# A nanobody against thioredoxin, substitution by substitution

A phenylalanine sits next to a glutamate in a surface loop of thioredoxin, offering a binder an aromatic ring and a negative charge side by side. The site also takes in a β-strand and parts of two helices. Our binder is a nanobody, and both chains are numbered sequentially, without an antibody numbering scheme.

Target: MKVEILGTGCPKCKKTYENAEKAIKELGIEAELVKVYDSIEIAKRGVFETPALAIDGEIKIAGRVPSVEEIKELLGGKK

Starting nanobody: EVQLVESGGGLVQAGGSLRLSCAASGFTVTAYSETWYRQAPGKEREWVAAIPYNGITFYADSVKGRFTISRDNSKNTVYLQMNSLKPEDTAVYYCNVELKDSNGYVRSYWGQGTQVTVSS

Predicted complex (target, then binder):
């Protein structure tokens, strides 16, 4: 599982990364958490409002900081 | 309800041109991003071109200089002008629209696809 935080390092982007890191830890799953800084790559993904969160290559949230609980729901911690 | 209608595909000789259209309806917000993909038989779907809502265009290296993506916001339609077509451009071409709701969630919608066949 790959979780991408798309953004150029703004405070909201940092908070999103922190929330994603916490969500992964609380679920106890193995996930690769990465930052995508390159503005051209971000734009190619169709993202113009950062921060954005992608899971396995699909953009799930853009333009705001998702809560830890929202990210846990997106990661599929339910059966 | 979001609906995407692709058109403009067909059979064309190598070196020829086609113009694909993706007409979108059923949404009340500006599309966040509109993207063309293609898939040839037995191959994975390939990203071709994108025109995000700000109008800056992006192209795959394989189509740069030959394909042009554009958008007519008054008609809510995106076009893919394909020039200097080659047999390797043969594929089903898909329009993809990403919409962001007021809560920031992103939903992806796809058209049914339009066949482009380039004969040598």
């Amino acid at each position: 599982m790959k979780v991408e935080i798309l953004g150029t390092g703004c405070p909201k982007c940092k908070k999103t990364y922190e929330n994603a890191e916490k969500a992964i830890k609380e679920l106890g799953i193995e996930a690769e958490l990465v930052k995508v800084y390159d503005s051209i790559e971000i734009a190619k993904r169709g993202v113009f409002e950062t921060p954005a969160l992608a899971i396995d290559g699909e953009i799930k949230i853009a333009g705001r900081v998702p809560s830890v609980e929202e990210i846990k729901e997106l990661l599929g911690g339910k059966k | 309800e979001v609906q995407l209608v692709e058109s403009g595909g067909g059979l064309v000789q190598a070196g020829g041109s086609l113009r694909l259209s993706c007409a979108a309806s059923g949404f009340t917000v500006t599309a966040y991003s509109e993207t063309w993909y293609r898939q040839a038989p037995g191959k994975e779907r390939e990203w071709v071109a994108a025109i995000p809502y700000n109008g800056i265009t992006f192209y795959a290296d394989s189509v740069k200089g030959r394909f042009t993506i554009s958008r007519d916001n008054s008609k809510n339609t995106v076009y893919l002008q394909m020039n200097s077509l080659k047999p390797e451009d043969t594929a089903v071409y898909y329009c993809n629209v990403e919409l962001k709701d007021s809560n920031g969630y992103v939903r992806s919608y796809w058209g049914q696809g339009t066949q482009v066949t380039v004969s040598s």

The structures and binding effects described here all come from computation, not experiment.

At the start, the nanobody's CDR1 and CDR2 gather around the target loop carrying Phe48 and Glu49. CDR3 runs along the target strand from Ile59 to Ala62 and reaches Arg64 and Glu70. Each trial modifies the best design so far, the incumbent, and is compared with it.

## Trial 1

Tyr32→Asn/Pro52→Ser/Tyr53→Trp/Asn54→Leu is predicted to impair binding. In the incumbent, Tyr32 of CDR1 hydrogen-bonds to the backbone of target Phe48 and Glu49, while the three CDR2 residues pack against Phe48. The variant cannot be placed with confidence. Changing so much around one loop may disrupt the fit, but no single substitution can be blamed.

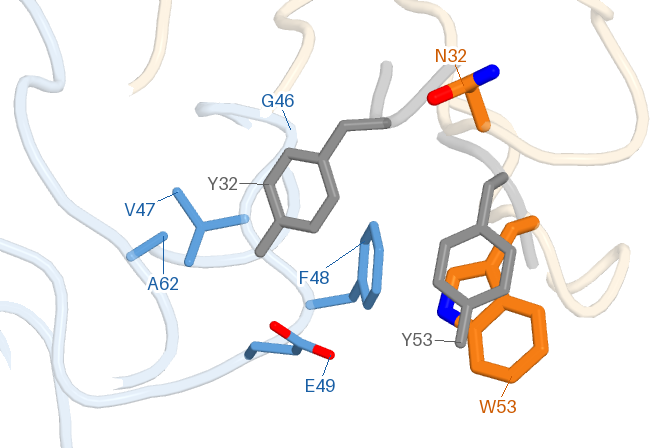
Tyr32→Asn and Tyr53→Trp near target Phe48 and Glu49, with old side chains gray, new ones orange and target residues blue. These views use one predicted model apiece and draw its polar contacts as dashes; the discussion ignores those that don't recur across predictions.

## Trial 2

With Gly104→Ile in CDR3, computed binding goes down. The glycine makes a backbone-to-backbone hydrogen bond with target Ala62, and the variant has no reliable pose. A β-branched, hydrophobic side chain may suit neither the local backbone shape nor the charged target Arg64 nearby.

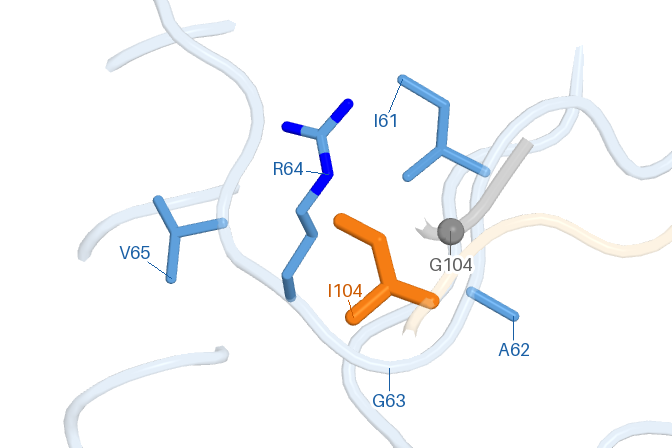
Gly104→Ile laid onto the incumbent's pose, beside target Ala62, Gly63 and Arg64.

## Trial 3

Tyr105→Glu is predicted to be harmful. This CDR3 tyrosine packs against target Ile61 and hydrogen-bonds to Glu70. The variant's placement is uncertain, but glutamate would remove the ring and bring a negative charge toward an acidic partner.

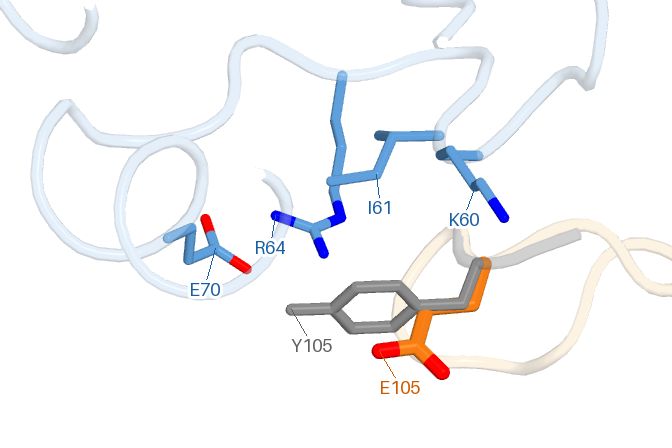
Tyr105→Glu near target Ile61 and Glu70.

## Trial 4

Computed binding falls with Gly104→Arg/Tyr105→His, and no dependable pose emerges. Arginine would put a positive charge near target Arg64, while histidine may be too short to both cover Ile61 and reach Glu70 as tyrosine does. Either could account for the loss.

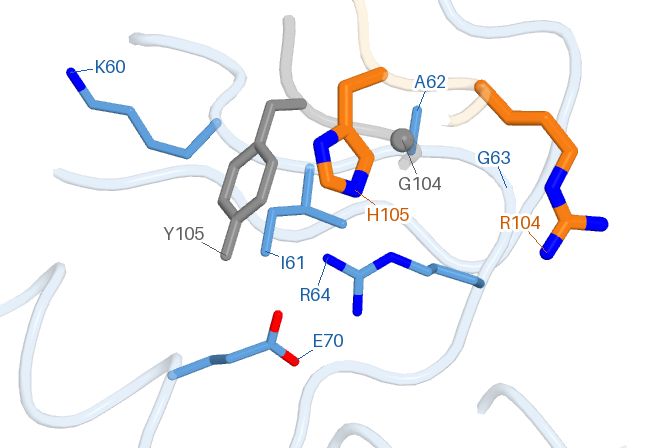
Gly104→Arg/Tyr105→His overlaid on the incumbent's pose, with target Ile61, Ala62, Arg64 and Glu70.

## Trial 5

Asn103→Ser leaves computed binding about the same. Both residues hydrogen-bond to target Arg64 through the nanobody's CDR3 backbone, which probably explains why a shorter side chain matters so little. The incumbent keeps asparagine.

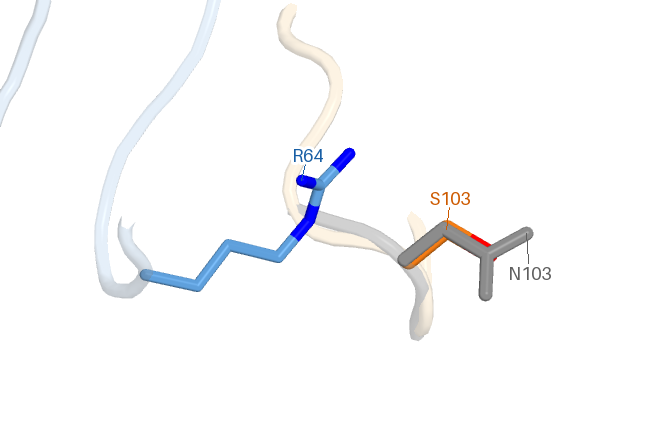
Asn103→Ser beside target Arg64.

## Trial 6

Asn54→Gly is predicted to be harmless, though no improvement. The asparagine packs against target Phe48, whereas glycine makes no lasting contact, and nanobody Phe58 also loses its contact with target Lys44. Both contacts seem dispensable. The incumbent stays.

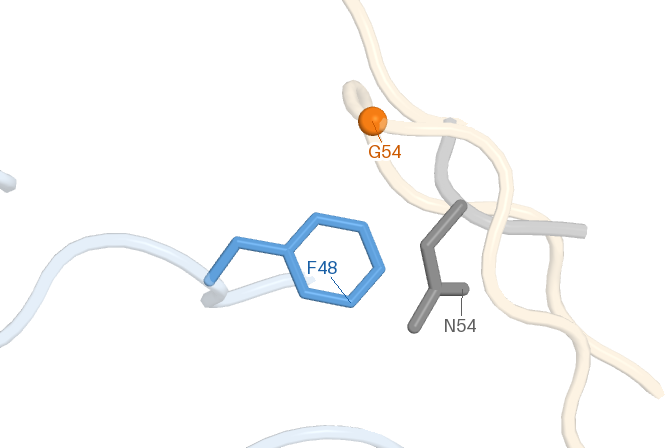
Asn54→Gly beside target Phe48.

## Trial 7

Phe58→Glu in CDR2 is predicted to impair binding. The phenylalanine lies against Ala43 and Lys44 of a target helix. Glutamate could in principle pair with that lysine, but the model finds no convincing arrangement. An aromatic surface seems more useful here than a complementary charge.

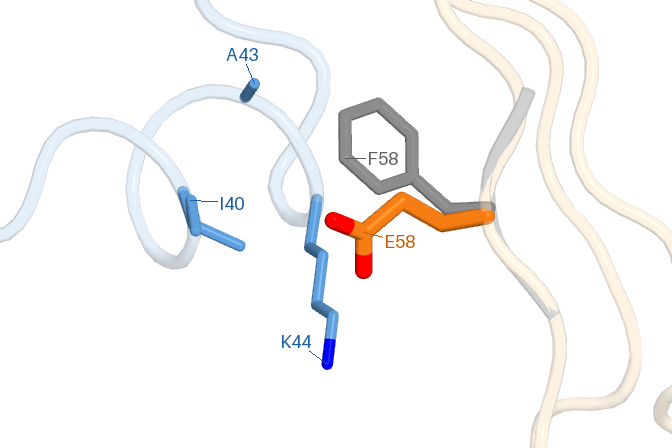
Phe58→Glu superimposed on the incumbent's pose, near target Ala43 and Lys44.

## Trial 8

Val106→Trp sends computed binding down. This CDR3 valine packs along target Ile59, Lys60 and Ile61, and its backbone hydrogen-bonds to that of Lys60. With tryptophan the pose is unresolved. The large indole probably cannot fit while the two backbones stay close enough to pair.

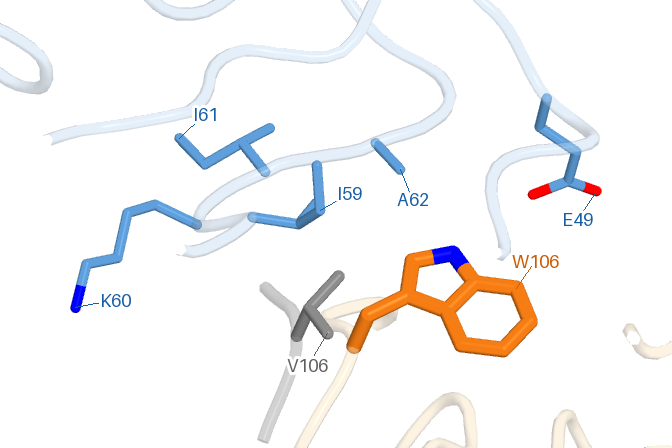
Val106→Trp laid onto the incumbent's pose, along target Ile59 to Ala62.

## Trial 9

The prediction for Pro52→Tyr is that it harms binding. Proline presents a compact surface to target Phe48, and the tyrosine variant has no trustworthy pose. Stacking two aromatic rings can be favorable, but there may be room here only for a small residue.

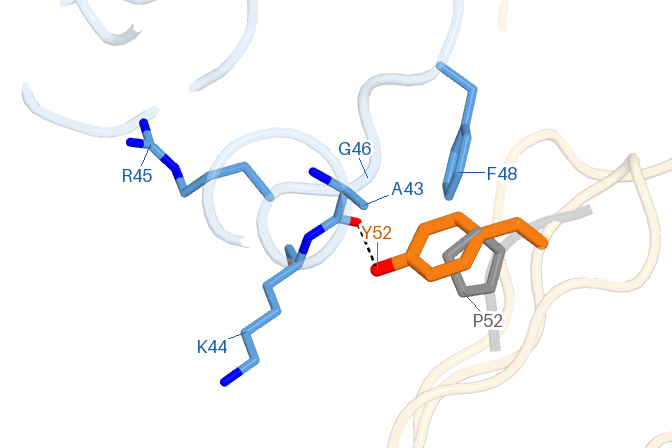
Pro52→Tyr near target Gly46 and Phe48.

## Trial 10

With Gly104→Asp, computed binding goes up. Aspartate keeps the backbone hydrogen bond to target Ala62, and its side chain packs against Arg64 and forms a salt bridge with it. Nearby, nanobody Lys100 gains a hydrogen bond to the Ala62 backbone and Tyr105 reaches target Leu74, although Phe58 loses touch with Lys44.

So position 104 can take a side chain, and the contrast with isoleucine suggests that matching the arginine's charge is what pays. This variant becomes the incumbent.

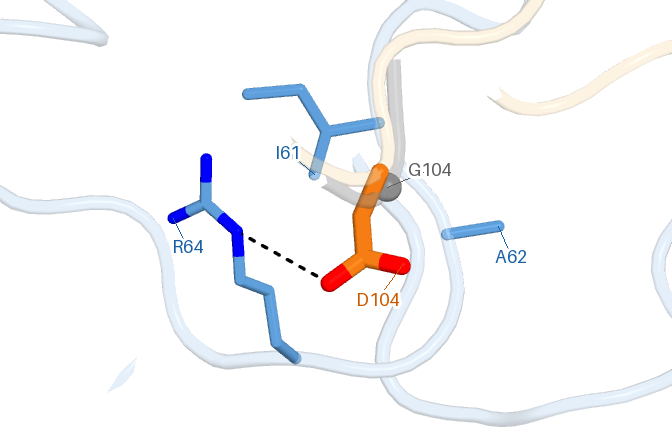
Gly104→Asp with target Ala62 and Arg64.

## Trial 11

Tyr32→Asp is predicted to be harmful. The incumbent's tyrosine packs against target Phe48 as well as hydrogen-bonding to the backbone of Phe48 and Glu49. The variant cannot be positioned reliably. Aspartate probably falls short of that backbone, and it would bring a like charge toward Glu49.

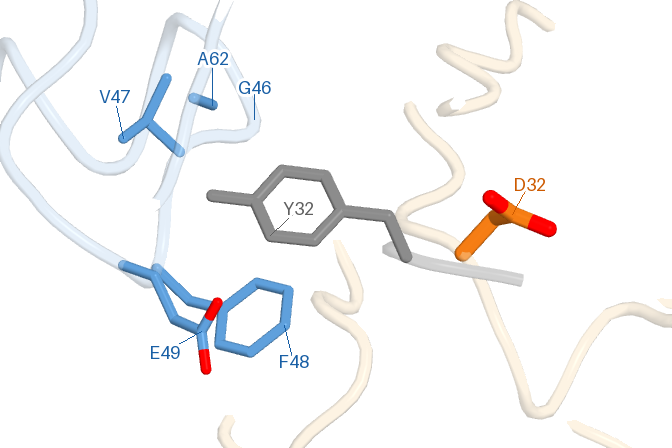
Tyr32→Asp near target Phe48 and Glu49.

## Trial 12

Computed binding drops sharply with Ser33→Asp/Val106→Ile. In the incumbent, Ser33 of CDR1 lies against target Phe48 and Val106 against the target strand. The variant yields no credible pose. Burying a carboxylate beside a phenyl ring could be costly, but this trial alone cannot separate the two substitutions.

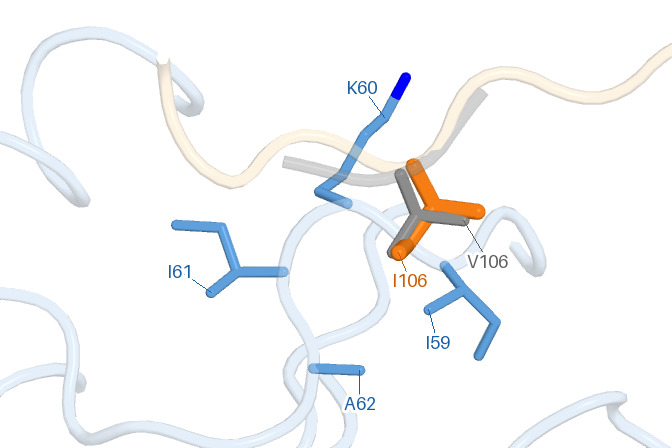
Val106→Ile overlaid on the incumbent's pose, along target Ile59 to Ala62.

## Trial 13

Val106→Ile alone is predicted to improve binding, and it is carried forward. Isoleucine preserves the backbone bond to target Lys60 and the packing from Ile59 to Ile61, and extends that packing to Ala62. One extra carbon apparently fills space that tryptophan would overfill. This also points to Ser33→Asp as the likely liability in the previous trial.

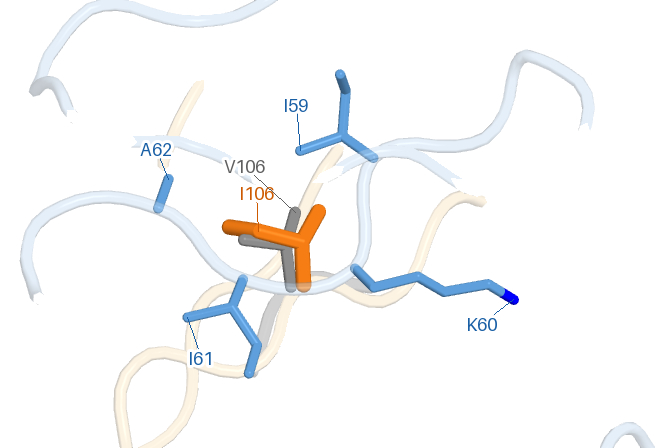
Val106→Ile with target Ile59, Lys60, Ile61 and Ala62.

## Trial 14

Lys100→Phe is predicted to impair binding severely. This CDR3 lysine links two parts of the site, forming a salt bridge with target Glu49 and a hydrogen bond to the Ala62 backbone. A phenyl ring can make neither, which probably explains the loss, although the variant's pose is uncertain.

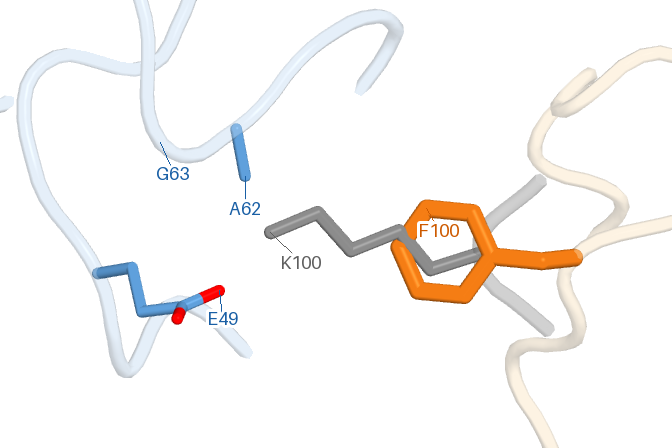
Lys100→Phe superimposed on the incumbent's pose, near target Glu49 and Ala62.

## Trial 15

Tyr105→Thr brings a large fall in computed binding and leaves the pose in doubt. The tyrosine now packs against target Ile61 and Leu74 while hydrogen-bonding to Glu70. Threonine has a hydroxyl too, but probably lacks the reach and surface for these contacts. Since it is neutral, charge repulsion need not be the whole explanation for glutamate's earlier result.

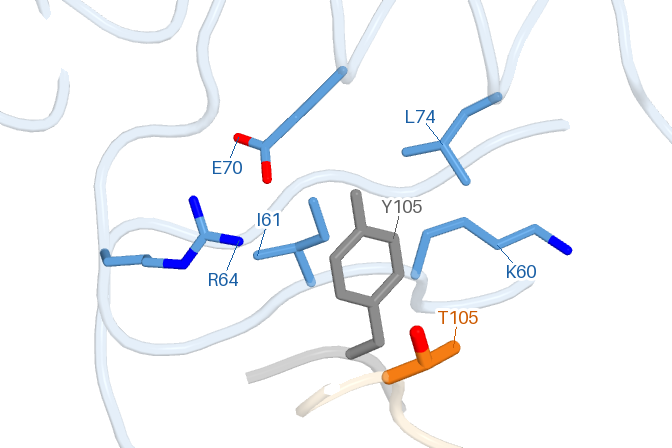
Tyr105→Thr laid onto the incumbent's pose, with target Ile61, Glu70 and Leu74.

## Trial 16

Pro52→Ser/Phe58→Tyr/Glu98→Lys/Asn103→Gln is predicted to be helpful, and all four enter the incumbent. The clearest change is in CDR3, where Glu98 packs against target Gly46 but Lys98 hydrogen-bonds to the Arg45 backbone and packs against Ile59. Arg45 lies at the end of a helix, where free carbonyls generally welcome a positive charge.

Ser52 and Tyr58 retain packing against target Phe48, though position 58 gives up Ala43, and Gln103 keeps the backbone bond to Arg64. Nanobody Ser33 and framework Tyr37 gain hydrogen bonds to the backbone of target Gly46 and Lys44, respectively. The credit belongs to the set, since no member is tested alone.

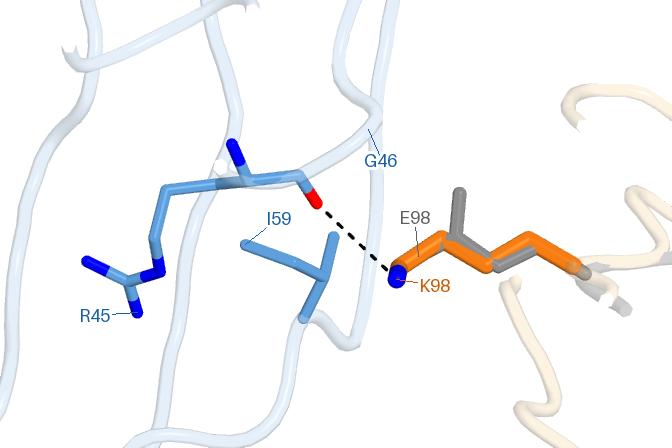
Glu98→Lys with target Arg45, Gly46 and Ile59.

## Trial 17

With Ser33→Ala/Ala50→Leu/Tyr58→Thr/Lys100→Tyr, computed binding goes down steeply, and the model settles on no clear pose. Alanine removes a hydroxyl beside target Gly46, leucine adds bulk where Ala50 only grazes Phe48, and threonine removes a ring that packs against Phe48. Tyrosine at 100 forfeits the salt bridge to Glu49. That last change echoes Lys100→Phe, but any of the four may contribute.

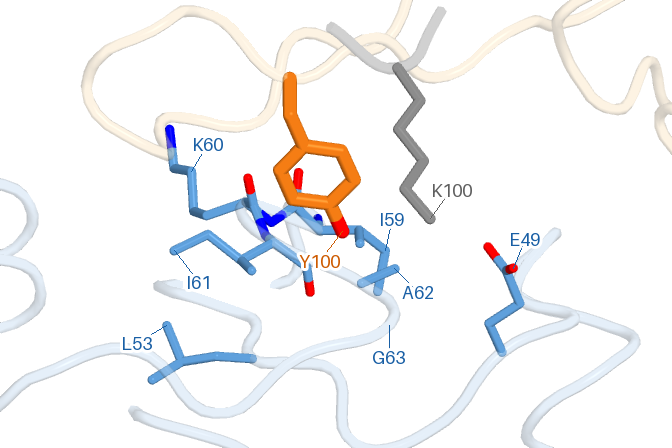
Lys100→Tyr overlaid on the incumbent's pose, near target Glu49 and Ala62.

## Trial 18

Lys100→His/Tyr105→Asp is predicted to be very harmful. Histidine, shorter and mostly neutral, is an unlikely substitute in the salt bridge to target Glu49. Aspartate would abandon the packing against Ile61 and Leu74 and put a negative charge near Glu70. With no secure pose, these remain inferences, though they agree with the single substitutions at both positions.

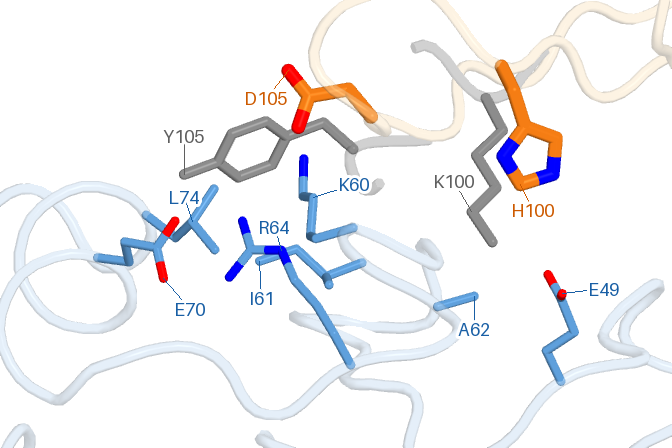
Lys100→His/Tyr105→Asp superimposed on the incumbent's pose, with target Glu49, Ile61, Glu70 and Leu74.

## Trial 19

Ile56→Arg/Arg107→Tyr is predicted to improve binding, and the pair is kept. Position 56 in CDR2 makes no persistent target contact as either residue. In CDR3, Arg107 makes none either, and Tyr107 only brushes the target's C-terminal Lys79. Removing a positive charge near that lysine might help, but the contacts do not explain the gain.

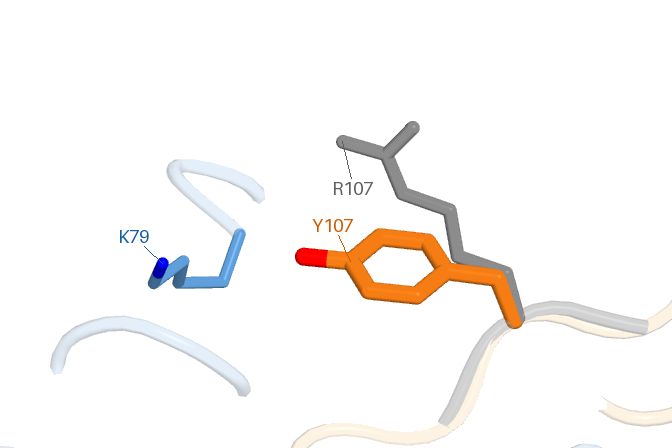
Arg107→Tyr near target Lys79.

## The resulting design

The best design combines the substitutions from trials 10, 13, 16 and 19. Its computed binding is far better than the starting nanobody's, and its interface is modelled with confidence.

Final nanobody: EVQLVESGGGLVQAGGSLRLSCAASGFTVTAYSETWYRQAPGKEREWVAAISYNGRTYYADSVKGRFTISRDNSKNTVYLQMNSLKPEDTAVYYCNVKLKDSQDYIYSYWGQGTQVTVSS

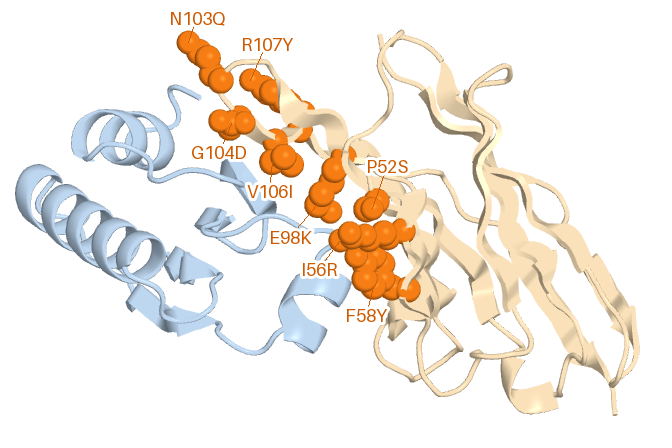
The whole final complex, with the target pale blue, the nanobody pale orange and the side chains that differ from the start as orange spheres.

## What this target wants from a binder

Along the target strand, the predictions favor a CDR3 that pairs its backbone with Lys60 and Ala62 and supplies well-matched side chains. Binder position 104 does best with aspartate, facing Arg64. Position 105 favors tyrosine, which covers Ile61 and Leu74 and reaches Glu70. Position 106 prefers a medium-sized aliphatic residue, isoleucine over valine. Lysine at 100 ties this strand to Glu49, and every variant lacking it shows a large predicted loss.

Around target Phe48, the predictions favor tyrosine at binder position 32, small uncharged residues at 33 and 52, and an aromatic ring at 58. Lysine at 98 fits beside the target helix end, though its individual contribution is untested. Positions 54 and 103 appear more forgiving.

The models argue against acidic residues at binder positions 32, 58, 105 and probably 33, large rings at 52 and 106, isoleucine at 104, and giving up either Lys100 or Tyr105.